Nanobody variants against the CRISPR-associated endoribonuclease Cas2

Target, Cas2 from Gammaproteobacteria: MAKQRLPHIVTYDIAEPKRLQRIHRFLKKVALPLQYSVFLLEADAQRIAQLEQQLATMIHPREDDIRIYPLPNQPDWCAIGRPLWDEGMLLTGMRLPVAAQLKAETFWDEHTRALTRSNS

Starting nanobody, numbered sequentially along the chain: QVQLQESGGGLVQAGGSLRLSCTTSGFTGDVNGLSWFRQAPGEEREFVGAILWLLELTDYADSVKGRFTISRDNAKNTFYLQMNSLKTEDTAVYYCAKADPDVLEDDPSEYDYWGQGTQVTVSS

Predicted complex (target, then binder):
Amino acid sequence: MAKQRLPHIVTYDIAEPKRLQRIHRFLKKVALPLQYSVFLLEADAQRIAQLEQQLATMIHPREDDIRIYPLPNQPDWCAIGRPLWDEGMLLTGMRLPVAAQLKAETFWDEHTRALTRSNS
Amino acid sequence: QVQLQESGGGLVQAGGSLRLSCTTSGFTGDVNGLSWFRQAPGEEREFVGAILWLLELTDYADSVKGRFTISRDNAKNTFYLQMNSLKTEDTAVYYCAKADPDVLEDDPSEYDYWGQGTQVTVSS
């Protein structure tokens, strides 16, 4: 349960420009941008809870919102207009892009390995 | 009265090791994030590394990757910068810095609280 990694969509609406830039730069480190205020990442429930806690410190609670939606594995996807990926539009949806999954895994691996050793 | 206090600086020979400490006080609750910067005379402050403990994330400047490690004690009031394989170009005043909210940024303008610094001198 807590160990199952699922794709998630992170979306946000941030009123103040500096907070918006901070959240955008932070999310680019851990997730793949799909659209300007929409990111995709694959993570287990513990990682998502940690992300929620961090993001909650970065917003103004009366002005901003962030939403995180879990998706099933290999979610259906439909994209219309200017393509973000080399994949085409699917009538019933599209598969999670491999590049998005690889980028997220590489970032976490590169930035978390030392912490497990340094904590002892 | 929020304070950051660096300690542990000194003179060390190239190839040696040194551990800096940053003690935090006056913050409400546990301190989750902290960053290290350094400044040589006549230069701008340079990012060394940062940690967001809850997310288990660290980031380091390319010049120190593999040689420097940031950690936090179990009491959650002190962060460390372990510096190994030191080089003469590591000579600088080292600062710890904290933002509100905590961030993982390499730009000094993103940080709200700074310590007074501790001198590290690496001799050849």

All structures and outcomes here are computed predictions, and no binding was measured.

The first trial, Leu52→Ile/Leu54→Tyr/Glu56→Arg in the binder's CDR2, comes out far behind the starting design, the initial reference, in the prediction. Originally, Leu52 grazes target Phe26 and Gln54, Leu54 lies against target Gln50 and Gln53, and Glu56 meets target Leu115. The variant cannot be placed reliably, so no single swap can be blamed.

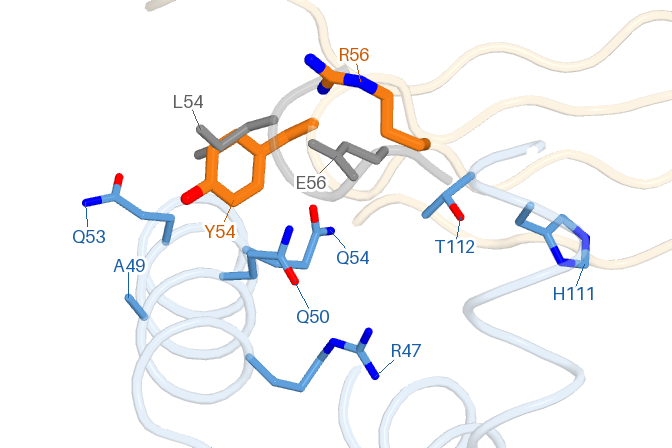
Leu54→Tyr/Glu56→Arg, with old side chains gray, new ones orange, and target residues including Gln50 and Gln53 blue. These views use one predicted model apiece and draw its polar contacts as dashes; the text goes by what most predictions agree on, which may be fewer bonds.

Leu52→Gln/Glu56→Phe also falls far behind. It puts a polar amide beside target Phe26 and a bulky ring where the glutamate met target Leu115. No dependable pose emerges, but a second setback involving Leu52 suggests that this residue matters more than its light contact implies.

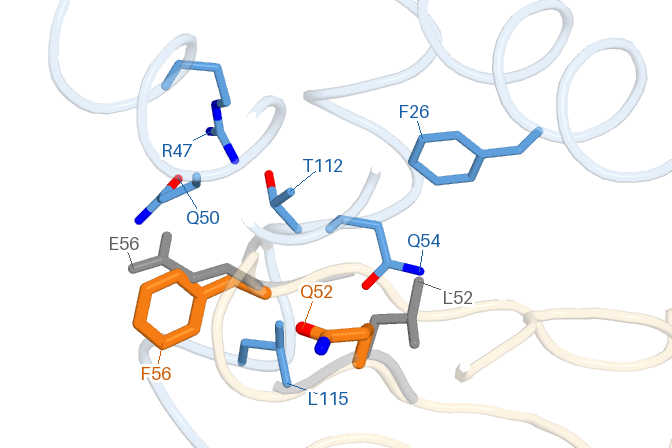
Leu52→Gln/Glu56→Phe laid onto the reference pose, near target Phe26, Gln54 and Leu115.

With Leu52→Arg/Ser109→Asp, the design trails by a wide margin. Its placement is uncertain. Since Ser109 in CDR3 has no consistent target contact, the likelier cause is the long, charged arginine replacing a compact hydrophobic side chain beside target Phe26.

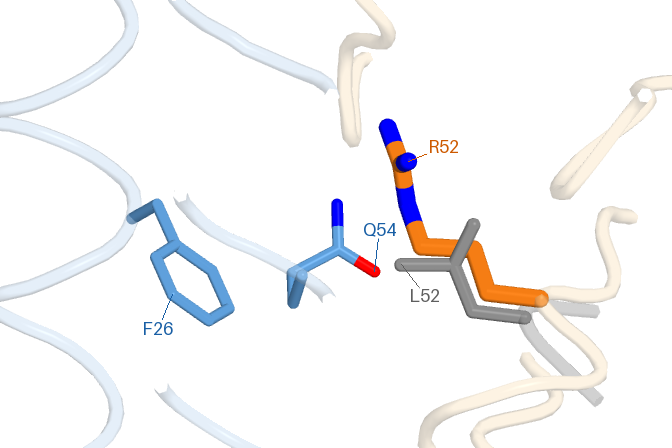
Leu52→Arg beside target Phe26 and Gln54.

Glu56→Arg/Leu104→Ile comes out behind the reference. One swap reverses the charge next to target Leu115, and the other moves the branch point of a CDR3 side chain resting on target Lys29. Without a reliable pose, the contacts do not explain the loss.

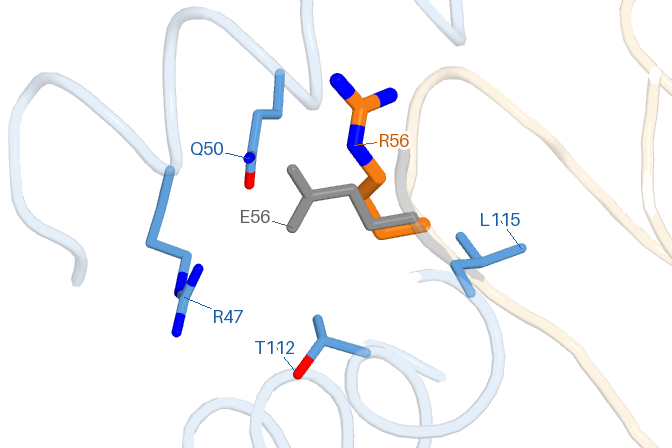
Glu56→Arg near target Arg47, Gln50 and Leu115.

The prediction puts Leu57→Thr/Leu104→Asp far behind. In the reference, Leu57 sits against target Phe107 and Trp108, and Leu104 against target Lys29. Both replacements offer less nonpolar surface, which may outweigh any attraction between aspartate and lysine, though the variant's position is unresolved.

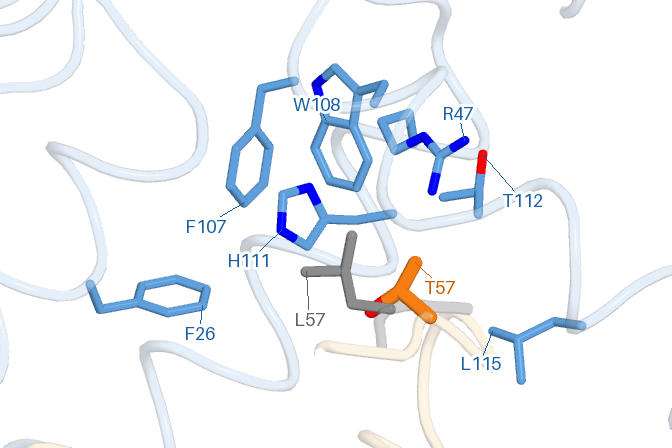
Leu57→Thr laid onto the reference pose, near target Phe107 and Trp108.

Leu54→Gly/Leu55→Val/Leu104→Met finishes behind. Glycine removes the side chain lying on target Gln50 and Gln53, valine shortens the one meeting target Phe26, Gln50 and Gln54, and methionine brings a more flexible chain to target Lys29. Reduced packing is a plausible cause, but there is no trustworthy pose to confirm it.

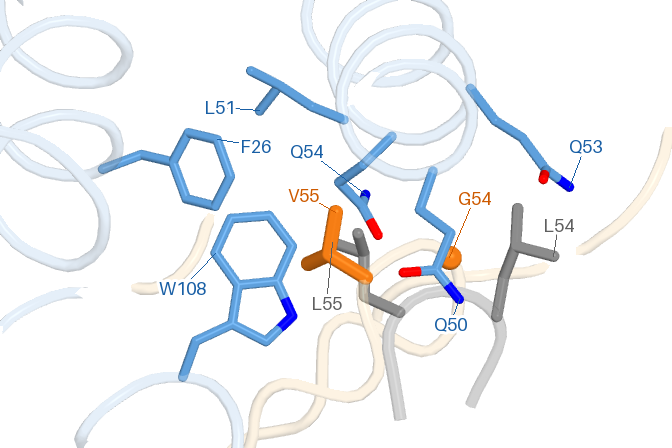
Leu54→Gly/Leu55→Val near target Phe26, Gln50, Gln53 and Gln54.

Trp53→Thr/Glu56→Gln comes out ahead in the prediction and becomes the reference. Thr53 gives up the tryptophan's contact with target Leu115, while Gln56 still touches that residue. Binder Leu54 now reaches target Gln54. In CDR3, Pro101 trades target Thr57 for Ile59, and the backbone hydrogen bond of Asp102 moves from target Gln54 to Thr57. Removing the large indole may let both loops settle differently, although the two swaps are not tested apart.

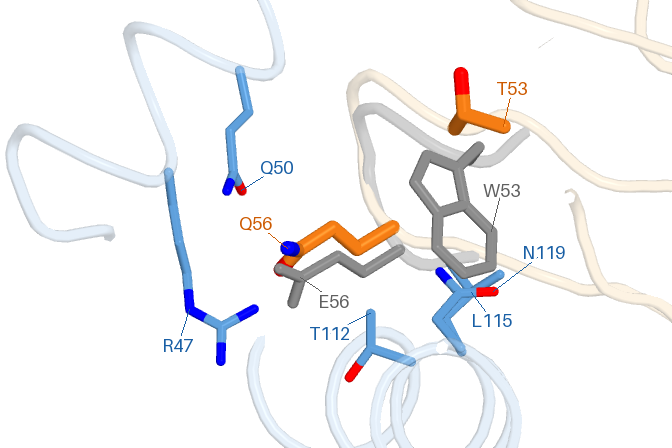
Trp53→Thr/Glu56→Gln near target Arg47, Gln50 and Leu115.

Against this reference, Leu52→Ile/Leu55→Phe/Leu57→Arg lands far behind. Before the swaps, Leu52 and Leu55 both press on target Phe26 and Gln54, and Leu57 touches target Phe107. The variant has no reliable placement; altered branching, a larger ring or a new charge could each disturb this leucine cluster.

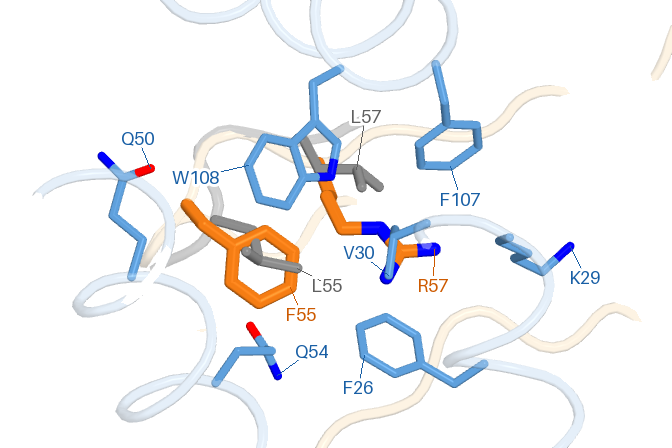
Leu55→Phe/Leu57→Arg laid onto the reference pose, near target Phe26, Lys29 and Phe107.

Leu54→Ile/Gln56→Glu comes out about level and is not kept. Ile54 adds target Gln50 to the leucine's contacts with Gln53 and Gln54, while Glu56 leaves target Leu115 and only brushes Gln50. As the pose shifts, binder Glu105 regains packing against target Arg25, but binder Asp59 loses its salt bridge to target Lys29. The gains and losses may cancel.

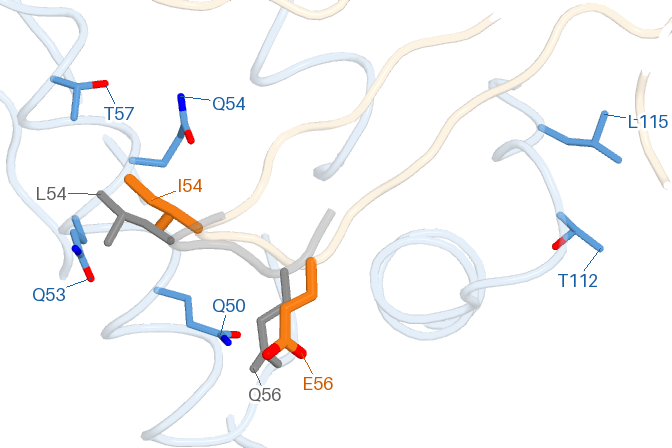
Leu54→Ile/Gln56→Glu near target Gln50, Gln53, Gln54 and Leu115.

Leu55→Val/Gln56→Glu/Glu110→Gln moves ahead, and all three swaps are carried forward. Val55 no longer reaches target Leu51 but keeps Phe26, Gln50 and Gln54, and Glu56 again just grazes target Gln50. In CDR3, Gln110 replaces salt bridges to target Arg22 and Arg25 with hydrogen bonds to both, plus a backbone hydrogen bond to Arg22. A neutral amide can accept bonds from arginine at a lower desolvation cost than a carboxylate, which may help here, though its contribution is not isolated.

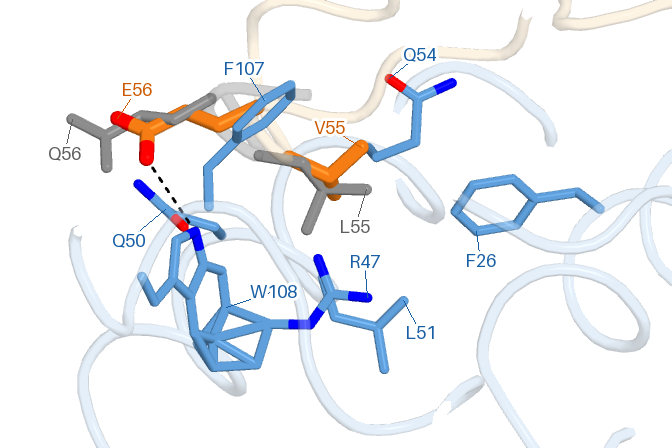
Leu55→Val/Gln56→Glu near target Phe26, Gln50, Leu51 and Gln54.

Next, Leu54→Gly/Gln110→Glu drops far behind the new reference. Gly54 makes a backbone hydrogen bond to target Gln54 but cannot supply the leucine's packing on Gln53 and Gln54. Glu110 pairs with target Arg22 alone, and the pose shifts. The missing side chain and a looser CDR2 backbone may be costly, as may the restored charge.

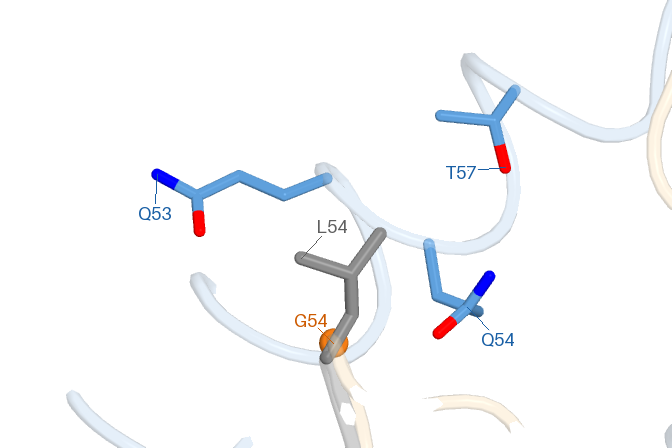
Leu54→Gly beside target Gln53, Gln54 and Thr57.

Leu34→Val/Thr53→Trp/Gln110→Glu likewise comes out far behind in the prediction. Position 34 in CDR1 has no steady contact either way, Trp53 only skims target His111, and Glu110 forms salt bridges with target Arg22 and Arg25. The binder shifts, and its Leu54 loses target Gln54. Ion pairs evidently do not guarantee a gain, although the tryptophan or a change within the nanobody's fold could also be responsible.

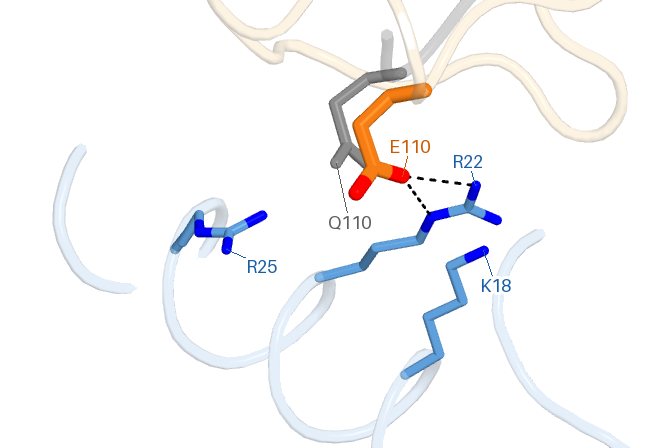
Gln110→Glu near target Lys18, Arg22 and Arg25.

The CDR3 pair Asp102→Phe/Val103→Tyr ends up behind. Tyr103 keeps the valine's contact with target Arg22 and adds a hydrogen bond, but Phe102 loses the backbone bond to target Gln54 and scarcely reaches that residue or Met58. Binder Pro101 also comes off target Met58, suggesting that the added bulk disturbs the loop's fit.

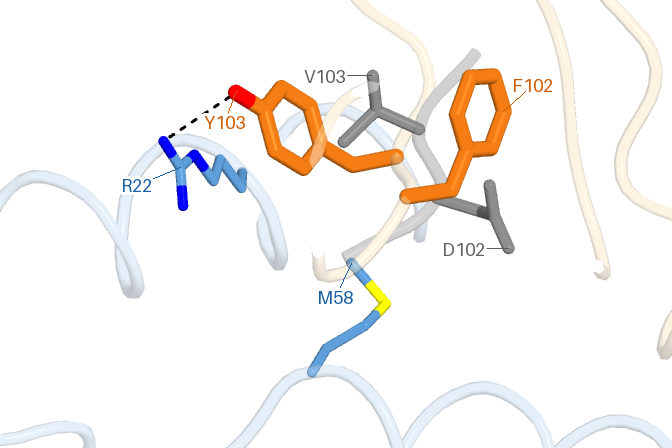
Asp102→Phe/Val103→Tyr near target Arg22 and Met58.

Leu54→Ile/Leu104→Ala comes out ahead and takes over as the reference. Ile54 again spans target Gln50, Gln53 and Gln54. Ala104 still touches target Lys29 and adds a backbone hydrogen bond to it, and binder Leu57 now rests on the same lysine. The small alanine may let the backbone approach more closely, and these gains appear to outweigh the backbone bonds lost by binder Asp102 and Gln110. Either swap, or both, could account for the result.

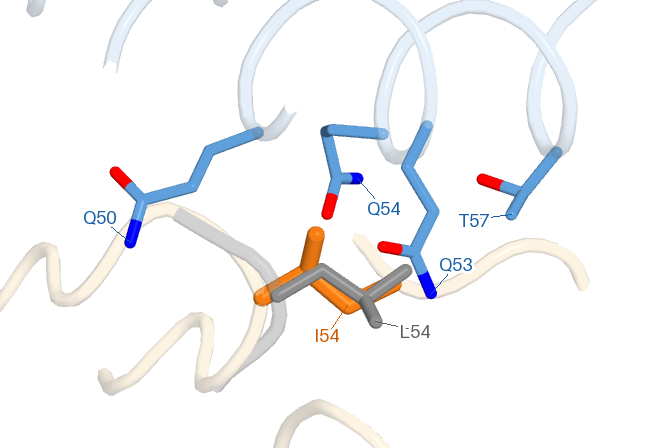
Leu54→Ile beside target Gln50, Gln53, Gln54 and Thr57.

Leu57→Trp/Glu105→Ala leaves the design far behind. Trp57 stays on target Lys29, but Ala105 gives up both the packing and the salt bridge with target Arg25. In the shifted pose, target Lys29 also loses its bonds to binder Asp59 and Ala104. Loss of the acidic anchor, crowding by the indole, or both may be at work.

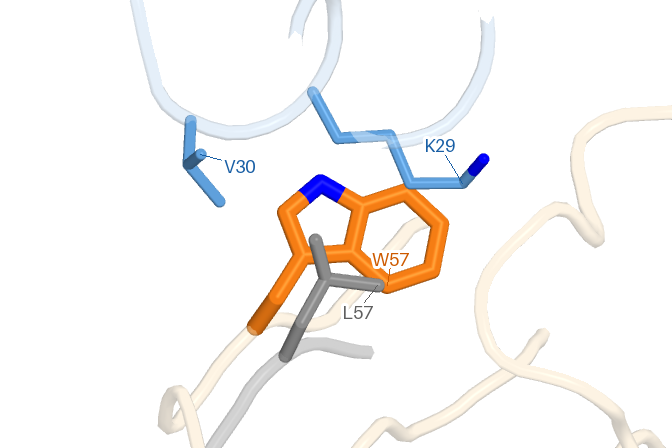
Leu57→Trp beside target Lys29 and Val30.

The best design overall carries Trp53→Thr/Leu54→Ile/Leu55→Val/Leu104→Ala/Glu110→Gln, with position 56 back at glutamate. It comes out far ahead of the start, with a confidently predicted interface.

Its sequence: QVQLQESGGGLVQAGGSLRLSCTTSGFTGDVNGLSWFRQAPGEEREFVGAILTIVELTDYADSVKGRFTISRDNAKNTFYLQMNSLKTEDTAVYYCAKADPDVAEDDPSQYDYWGQGTQVTVSS

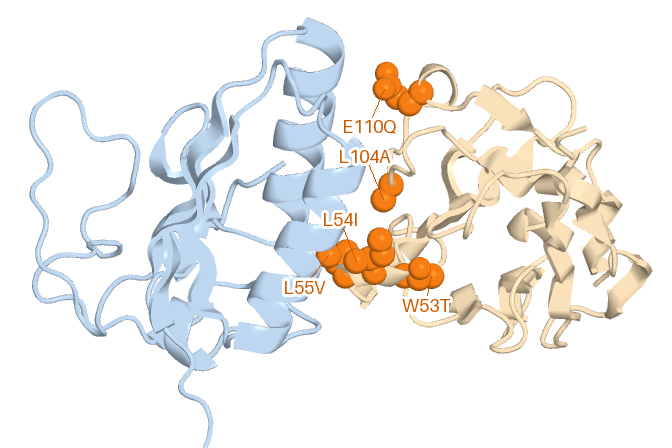
The whole final complex, with the target pale blue, the binder pale orange and side chains that differ from the start as orange spheres.

Against this target, the predictions favor medium-sized aliphatic side chains in CDR2: Leu52 and Val55 on target Phe26, Ile54 across the helical face formed by target Gln50, Gln53 and Gln54, and Leu57 on target Lys29. That lysine is also held by the binder's acidic Asp59 and the backbone of a small Ala104. Elsewhere in CDR3, they favor Pro101 on target Met58, a compact Val103 on target Arg22, and an acidic Glu105 with a neutral Gln110 at target Arg25. Binder position 53 needs no large ring.

The predictions disfavor variants that replace Leu52 or Leu57, reduce position 54 to glycine, strip the acid from position 105, restore it at 110, or add aromatic bulk to either loop. Because every trial combines swaps, these preferences for individual positions remain inferences.